Side-chain swaps in a nanobody designed against a GNAT family acetyltransferase

Target, a GNAT family acetyltransferase from Spirochaetia (possibly one domain): MDNFNPEPLSIRPFRPEDRNDVRALWKSAGLVRPWNNPDADINRKLRVDPELFLVAVWKEDLVGTVMGGYDGHRGWVNYLATDPEYRNRGIARKLVQHLETELLKRGCPKINLQIREENQEVRAFYEKLGYSVDAAISMGKRMIEDSLSQDIEPKS

Starting binder, a 120-residue nanobody: QVQLQESGGGLVQAGGSLRLSCAASGRTENIYMSAWFRQTPGKEREFVAAIYWSDGLPLYADSVKGRLTISRGNAKNTVSLQMNVLKPDDTAVYYCAALVVRRGKSSFYWGQGTQVTVSS

This is the structural model for those sequences.
């Protein structure tokens, strides 16, 4: 019986007033690189299934994000981030679980994501949640120049 | 493997209530999420409700929000669906489902279904 006081953590869609806190979180999590523009990414996402752009709030503090997508074939996990000061709370797992359910509502049969080859910790995290490596090569092509860098890395 | 058995279906008049139960047996310790789906003849199975075992967080399809409640027992062997203010449109076969997760693997299991019929 899980009869406990509700935690002060809530997960909800992104709201415009979250923008500054989201950018700060992404910077502290190392997701802001010279070749990407977080404001442009947010603006583009707000025009495409914004209900899949989720934030985690602990009381009044924004402590996590996930930017989910559904292209009619696959679901996608991008910009999964958590505040390192909020350890041992399962925030990333809860964000992914909320996104999984939102995708299930849409009939999404499979969820994909990309992980930098060297990032064994992130790989282990997703494997615990039932994700596995596909026998496939990921390829990308830059179409719009958001930055001056050689952005060949896919978003995680 | 996990086996799922629904119970509690039946005939009820509109405005009435039913409680569906799902018993899970076998290797239930790795159940990650339990869910209810329903299907009417000639249509695809439709998501109704889900609950995650890690924190008991429920999620509902918009069409049933506020009328149906998913709940779980202490052990990963019982999930219930309380159905209130039933409408003829709720008539369907209701299926219990479980998503079982092991490191790097996932498997989705279905029960046999239980008929719910709501008469006007």
């Amino acid at each position: 019986m899980d009869n406990f006081n509700p935690e002060p953590l809530s997960i909800r869609p992104f709201r415009p007033e979250d923008r500054n806190d989201v950018r700060a979180l992404w910077k502290s999590a190392g997701l802001v690189r010279p070749w990407n523009n977080p404001d442009a990414d947010i603006n583009r996402k707000l025009r495409v299934d914004p209900e899949l752009f989720l934030v985690a709030v602990w009381k009044e503090d924004l402590v996590g994000t996930v930017m989910g997508g559904y292209d009619g074939h696959r679901g996608w996990v991008n910009y999964l981030a958590t505040d390192p000061e909020y350890r041992n709370r399962g925030i990333a797992r809860k964000l992914v679980q909320h996104l999984e359910t939102e995708l299930l509502k849409r009939g999404c049969p499979k969820i994909n994501l990309q992980i930098r080859e060297e990032n064994q910790e992130v790989r282990a995290f997703y494997e615990k949640l039932g994700y596995s490596v596909d026998a496939a090569i990921s390829m990308g092509k830059r179409m719009i120049e958001d930055s001056l860098s050689q952005d060949i890395e896919p978003k995680s | 493997q996990v086996q799922l058995q629904e119970s509690g279906g039946g005939l009820v008049q509109a405005g009435g209530s039913l409680r569906l139960s799902c018993a899970a047996s076998g290797r239930t310790e790795n159940i990650y999420m339990s869910a209810w789906f329903r299907q009417t003849p000639g249509k695809e199975r439709e998501f109704v409700a889900a609950i995650y075992w890690s924190d008991g967080l429920p999620l509902y399809a918009d069409s049933v929000k506020g009328r149906l409640t998913i709940s779980r027992g202490n052990a990963k062997n019982t999930v219930s669906l309380q159905m209130n203010v039933l409408k003829p449109d709720d008539t369907a076969v209701y299926y219990c489902a479980a998503l079982v997760v092991r490191r790097g693997k996932s498997s989705f299991y279905w029960g046999q279904g239980t008929q719910v019929t709501v008469s006007s």

The target site comprises a helical face running from Arg93 to Lys105, a second helix bearing Glu127, Lys128 and Leu129, and the following loop with Gly130 and Ser132. Numbering is sequential along each chain, not by an antibody scheme. All structures and outcomes are computed, and none has been checked by experiment. Each mutant is made from, and compared with, the best design so far, and every swap is in the binder.

Mutant 1. L99N replaces a CDR3 leucine that has no stable target contact. Predicted affinity increases, and the swap is kept. Asn99 makes no lasting contact either. Binder Ser106 now rests on target Gly130, while binder Met33 and Phe37 lose their packing on target Leu104. The benefit may be indirect, through the shape of CDR3.

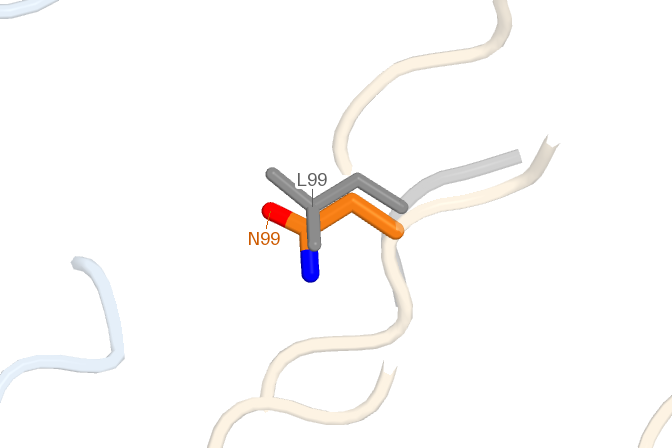
L99N, with no target residue near enough to draw; close-ups show old side chains in gray, new ones in orange and target residues in blue. These views use one predicted model apiece and draw its polar contacts as dashes; the text follows the consensus of the predictions, so the two can differ.

Mutant 2. Y52L+R103Y+G104E+K105T alters CDR2 and CDR3. Tyr52 hydrogen-bonds to target Gln97, Glu100 and Thr101. Arg103 forms a salt bridge and Gly104 a backbone bond with target Glu127, and binder Lys105 grazes target Gly130. The set is predicted to be tolerated, without gain, and is not kept. Leu52 retains only packing, and Glu104 brings a like charge near Glu127. Tyr103 bonds to Glu127 and lies against target Lys128, perhaps offsetting these costs.

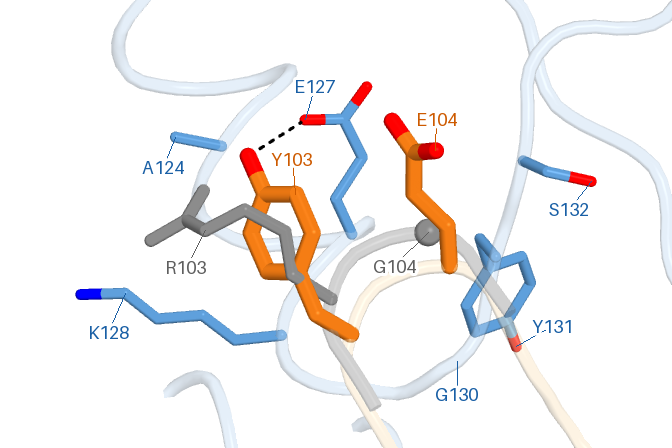
G104E and R103Y beside target Glu127, Lys128, Gly130 and Ser132.

Mutant 3. D55N+V100I+K105G+S107R changes Asp55 in CDR2, which brushes target Lys94, and three CDR3 residues, of which only Lys105 reaches the target, at Gly130. Predicted affinity increases greatly, and all four swaps carry forward. Asn55 hydrogen-bonds to target Gln97, and binder Ser106 gains a bond to the Gly130 backbone, although the Arg103 salt bridge disappears. The new bonds may contribute, but no swap can be credited individually.

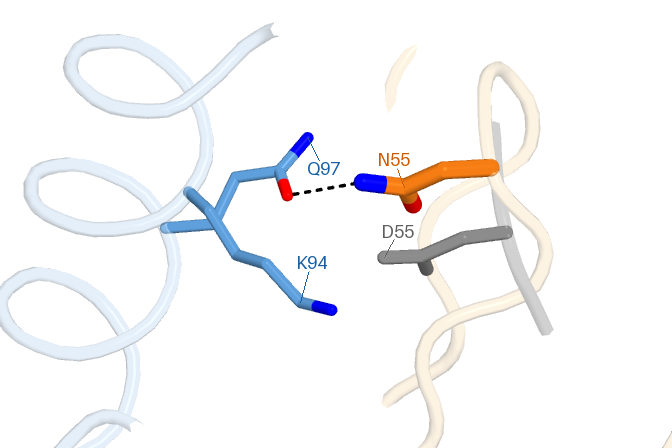
D55N with target Lys94 and Gln97.

Mutant 4. M33F+V101I enlarges Met33 in CDR1, which just reaches target Leu104, and Val101 in CDR3, which sits on target Gly130. Predicted affinity is about unchanged, so the pair is left aside. Phe33 packs against Leu104 and Ile101 extends to target Leu129, but binder Ser106 loses a bond to Gly130, possibly cancelling the added hydrophobic contact.

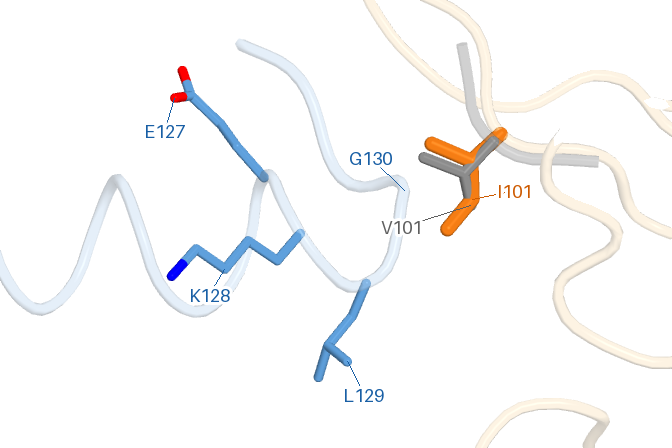
V101I with target Glu127 through Gly130.

Mutant 5. Y32R+S54F+I100V+V101I involves all three CDRs. Tyr32 bonds to target Glu100 and packs against it and Leu129, while Ser54 skims target Arg93 and Gln97. Ile100 has no regular contact, and Val101 touches target Gly130. The combination is predicted to be severely damaging and is dropped. No reliable binding mode emerges. Arginine near the positive Arg93, or a bulky ring replacing the small serine, could be responsible.

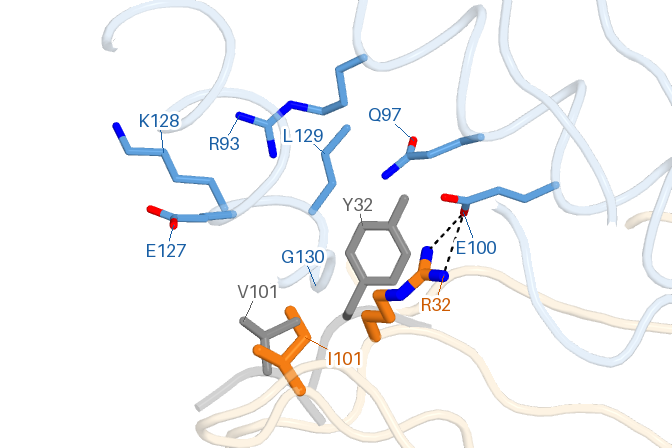
Y32R and V101I with target residues including Arg93, Glu100, Leu129 and Gly130.

Mutant 6. V101I alone adds one carbon to the valine resting on target Gly130. The swap is predicted to be tolerated, and the best design so far stands. Ile101 again reaches target Leu129, so there appears to be room for it but little reward.

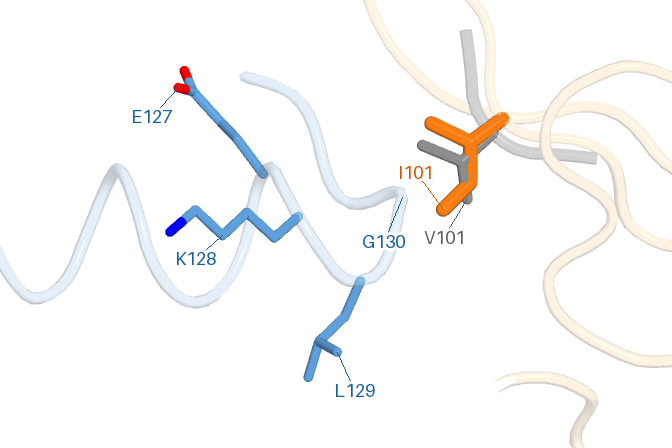
V101I beside target Glu127, Lys128, Leu129 and Gly130.

Mutant 7. Y32L+N55D+L59I replaces the tyrosine bonded to target Glu100, the asparagine bonded to target Gln97, and a CDR2 leucine lying on target His98 and Thr101. Predicted affinity decreases sharply, and the mutant is discarded. The binder shifts: Leu32 makes only glancing contacts, Asp55 has no stable partner, and Ile59 lies on target Thr101 and Lys105. Binder Tyr52 also loses two bonds. Leucine cannot bond to Glu100, which may help unseat the binder, though the swaps are not separated.

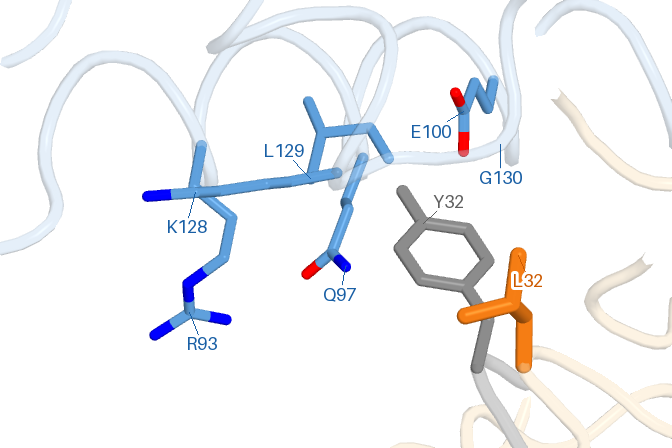
Y32L with target residues including Gln97, Glu100, Lys128 and Leu129.

Mutant 8. Y52L+S54D changes the CDR2 tyrosine bonded to target Gln97, Glu100 and Thr101, and the serine near target Arg93. The pair is predicted to be highly damaging and is not retained. The model cannot place the binder with confidence. Leu52 was tolerated in mutant 2, so its lost hydrogen bonds may matter more without that mutant's CDR3 contacts, or Asp54 may be at fault.

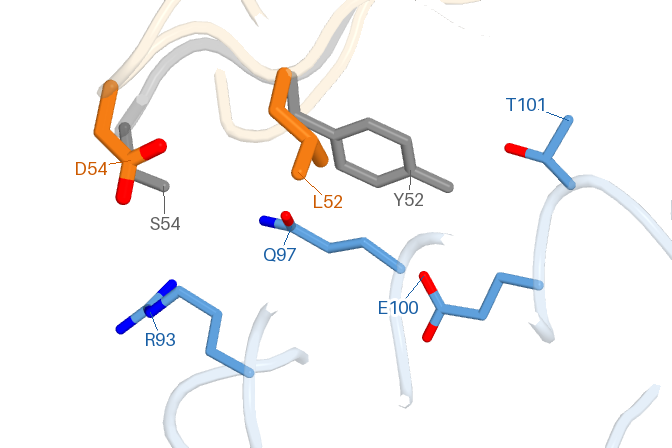
Y52L and S54D, laid onto the earlier design's pose, with target Arg93, Gln97, Glu100 and Thr101.

Mutant 9. M33F+P58A+S106G alters Met33 at the edge of target Leu104, Pro58 in CDR2, which has no consistent contact, and Ser106, which bonds twice to target Gly130. The set is predicted to be advantageous and becomes the best design so far. Phe33 packs on Leu104, and Gly106 preserves the backbone-to-backbone bond. Binder Leu57 regains target His98, while Tyr52 releases target Glu100. Better hydrophobic packing may help, but M33F brought no gain in mutant 4 and cannot take sole credit.

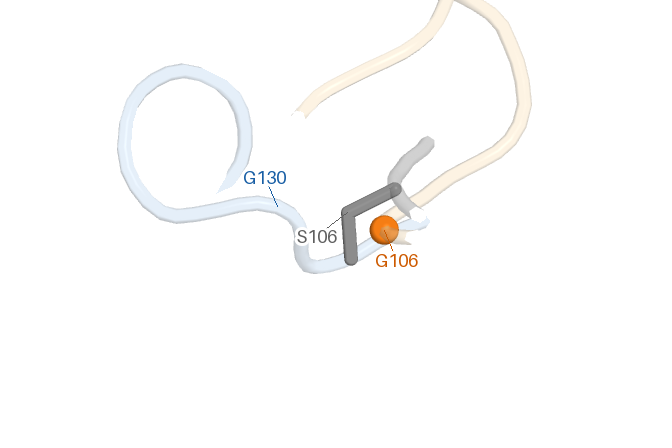
S106G with target Gly130.

Mutant 10. G56N+V101I changes a CDR2 glycine without a stable contact and the valine on target Gly130. Predicted affinity increases, and both swaps are adopted. Ile101 adds target Leu129, while Asn56 finds no lasting partner. Because V101I was neutral earlier, the gain may come from Asn56 or the changed background; the contacts do not settle this.

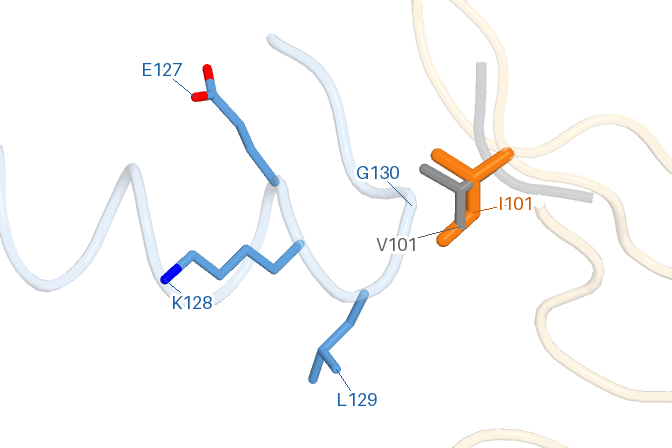
V101I next to target Glu127 through Gly130.

Mutant 11. Y32F+Y52I+N55R+G104S replaces four hydrogen-bonding residues. Tyr32 bonds to target Glu100, Tyr52 to target Gln97 and Thr101, Asn55 to Gln97, and the Gly104 backbone now to target Ser132. A large decrease in predicted affinity follows, and nothing is kept. No dependable complex is modelled. Both tyrosine hydroxyls are gone, and Arg55 could be repelled by target Arg93 and Lys94, so several causes are plausible.

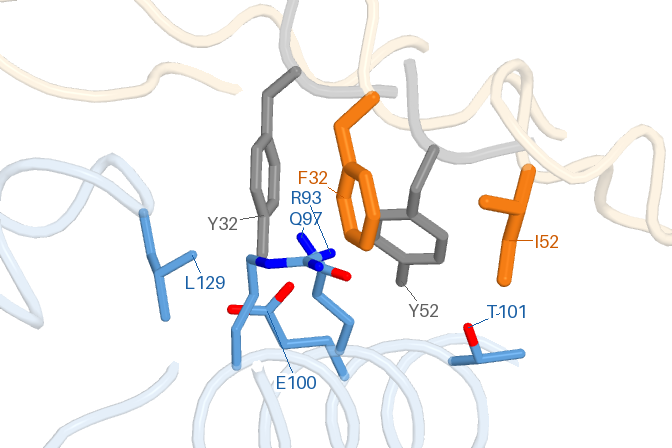
Y32F and Y52I with target Arg93, Gln97, Glu100, Thr101 and Leu129.

Mutant 12. N55D+G106A changes the asparagine bonded to target Gln97 and the glycine whose backbone pairs with target Gly130. Predicted affinity stays about level, and the pair is not adopted. Asp55 trades the hydrogen bond for salt bridges with target Arg93 and Lys94, apparently an even exchange. Ala106 keeps the backbone bond and adds packing on Gly130.

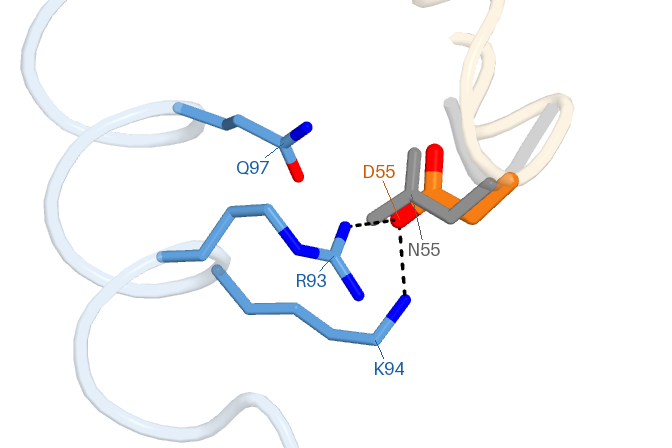
N55D with target Arg93, Lys94 and Gln97.

Mutant 13. Y52S shortens the tyrosine that packs against target Gln97 and bonds to its backbone and to target Thr101. This single swap is predicted to be very damaging, and Tyr52 stays. The binder has no well-defined position. Serine keeps a hydroxyl but probably cannot reach the same partners or fill the space of the ring.

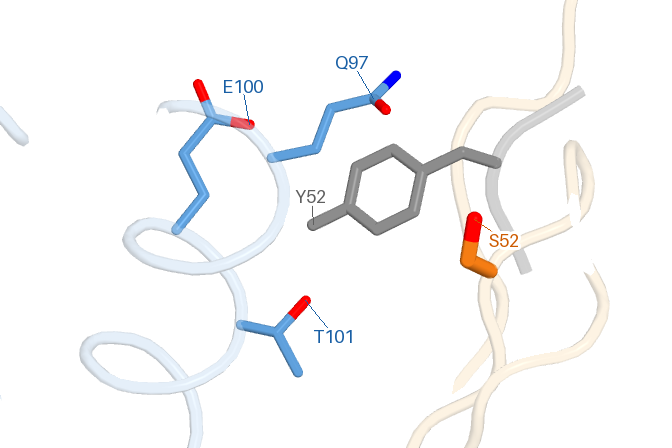
Y52S with target Gln97, Glu100 and Thr101.

Mutant 14. Y52F+G105A+F108D alters the same tyrosine and two CDR3 residues: Gly105 grazes target Gly130 and Ser132, and Phe108 grazes target Leu104. Predicted affinity decreases steeply, and the mutant is set aside. Again no credible pose results. Phe52 lacks the bonding hydroxyl, but a charge at position 108 near the nonpolar Leu104 could also be costly.

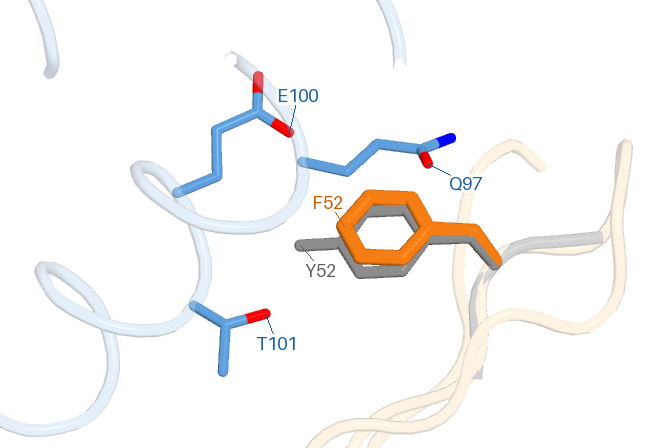
Y52F, laid onto the earlier design's pose, with target Gln97, Glu100 and Thr101.

Mutant 15. A50S+G104R+G105F changes Ala50 in CDR2, which lightly touches target Thr101, Gly104, whose backbone bonds to target Ser132, and the adjacent Gly105, which skims that loop. The swaps are predicted to be strongly damaging and are not carried forward. Ser50 bonds to Thr101, while binder Tyr52 switches from Thr101 to target Glu100. Arg104 and Phe105 only brush the target. The Ser132 bond is lost, as are links from binder Ser54 to target Arg93 and binder Asp62 to target Lys105. Two large neighbours may strain CDR3, or Ser50 may compete with Tyr52.

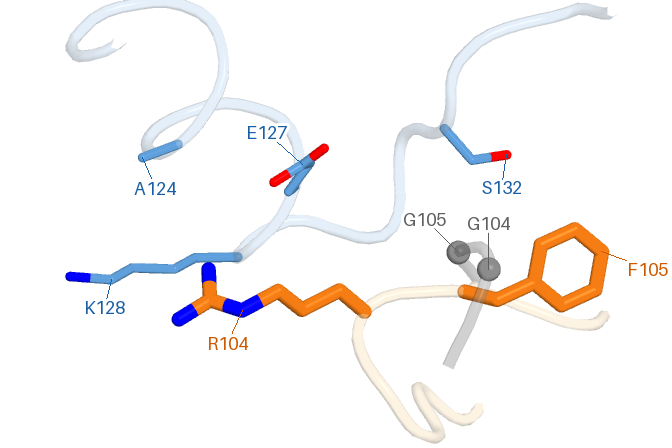
G104R and G105F, with the old binder laid onto the new pose, beside target Ala124, Glu127, Lys128 and Ser132.

Mutant 16. Y52N+N55D+L59M replaces Tyr52 and Asn55, both bonded to target Gln97, and Leu59, which covers target His98 and Thr101. Predicted affinity decreases markedly, and the swaps are dropped. Asn52 touches Gln97 without hydrogen bonds, Asp55 forms no salt bridges, and Met59 lies on target Thr101 and Glu102. Binder Tyr60 and Asp62 both release target Lys105. Given mutants 12 and 13, loss of the tyrosine is the likeliest cause.

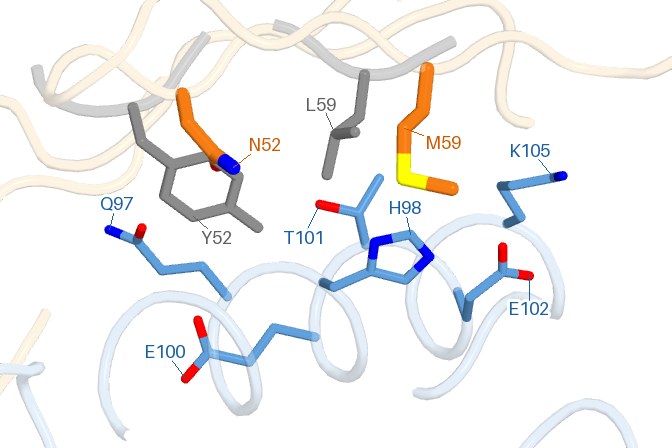
L59M and Y52N with target residues including Gln97, His98, Thr101 and Lys105.

The best design overall is mutant 10, which accumulates M33F+D55N+G56N+P58A+L99N+V100I+V101I+K105G+S106G+S107R. Its predicted affinity is far higher than that of the start, and its interface is modelled with confidence.

Final binder: QVQLQESGGGLVQAGGSLRLSCAASGRTENIYFSAWFRQTPGKEREFVAAIYWSNNLALYADSVKGRLTISRGNAKNTVSLQMNVLKPDDTAVYYCAANIIRRGGGRFYWGQGTQVTVSS

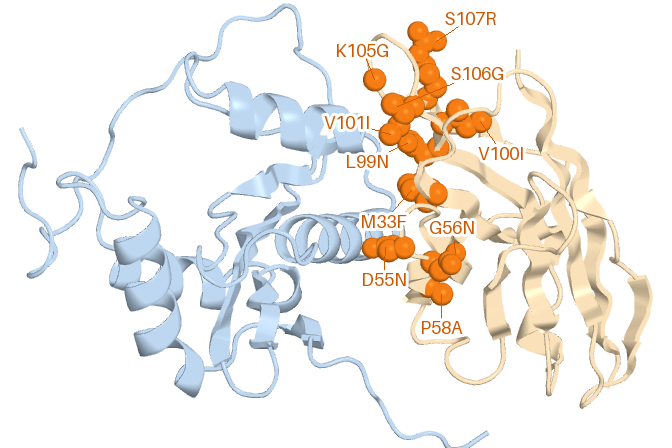
The final complex, with the target pale blue, the binder pale orange and side chains that differ from the start as orange spheres.

Against this target, the predictions favor two binder tyrosines on the long helix: Tyr52 bonded to target Gln97 and Thr101, and Tyr32 bonded to target Glu100. The evidence is firmer for Tyr52, since Tyr32 was never swapped alone. Near target Arg93, Lys94 and Gln97, they favor a small polar residue at binder position 54 and asparagine or aspartate at 55. Hydrophobic binder residues complete the face, with Phe33 and framework Phe47 on target Leu104, Leu57 and Leu59 around target His98, and isoleucine or valine at 101 near target Leu129 and Gly130. Target Lys105 is met by the binder's Tyr60 backbone and acidic Asp62.

The target's Gly130 and Ser132 are held through the CDR3 backbone, with glycine at binder position 104 and glycine or alanine at 106. The predictions argue against replacing either tyrosine and, more tentatively, against bulk or charge at binder position 54, arginine at 55, or large side chains at both 104 and 105.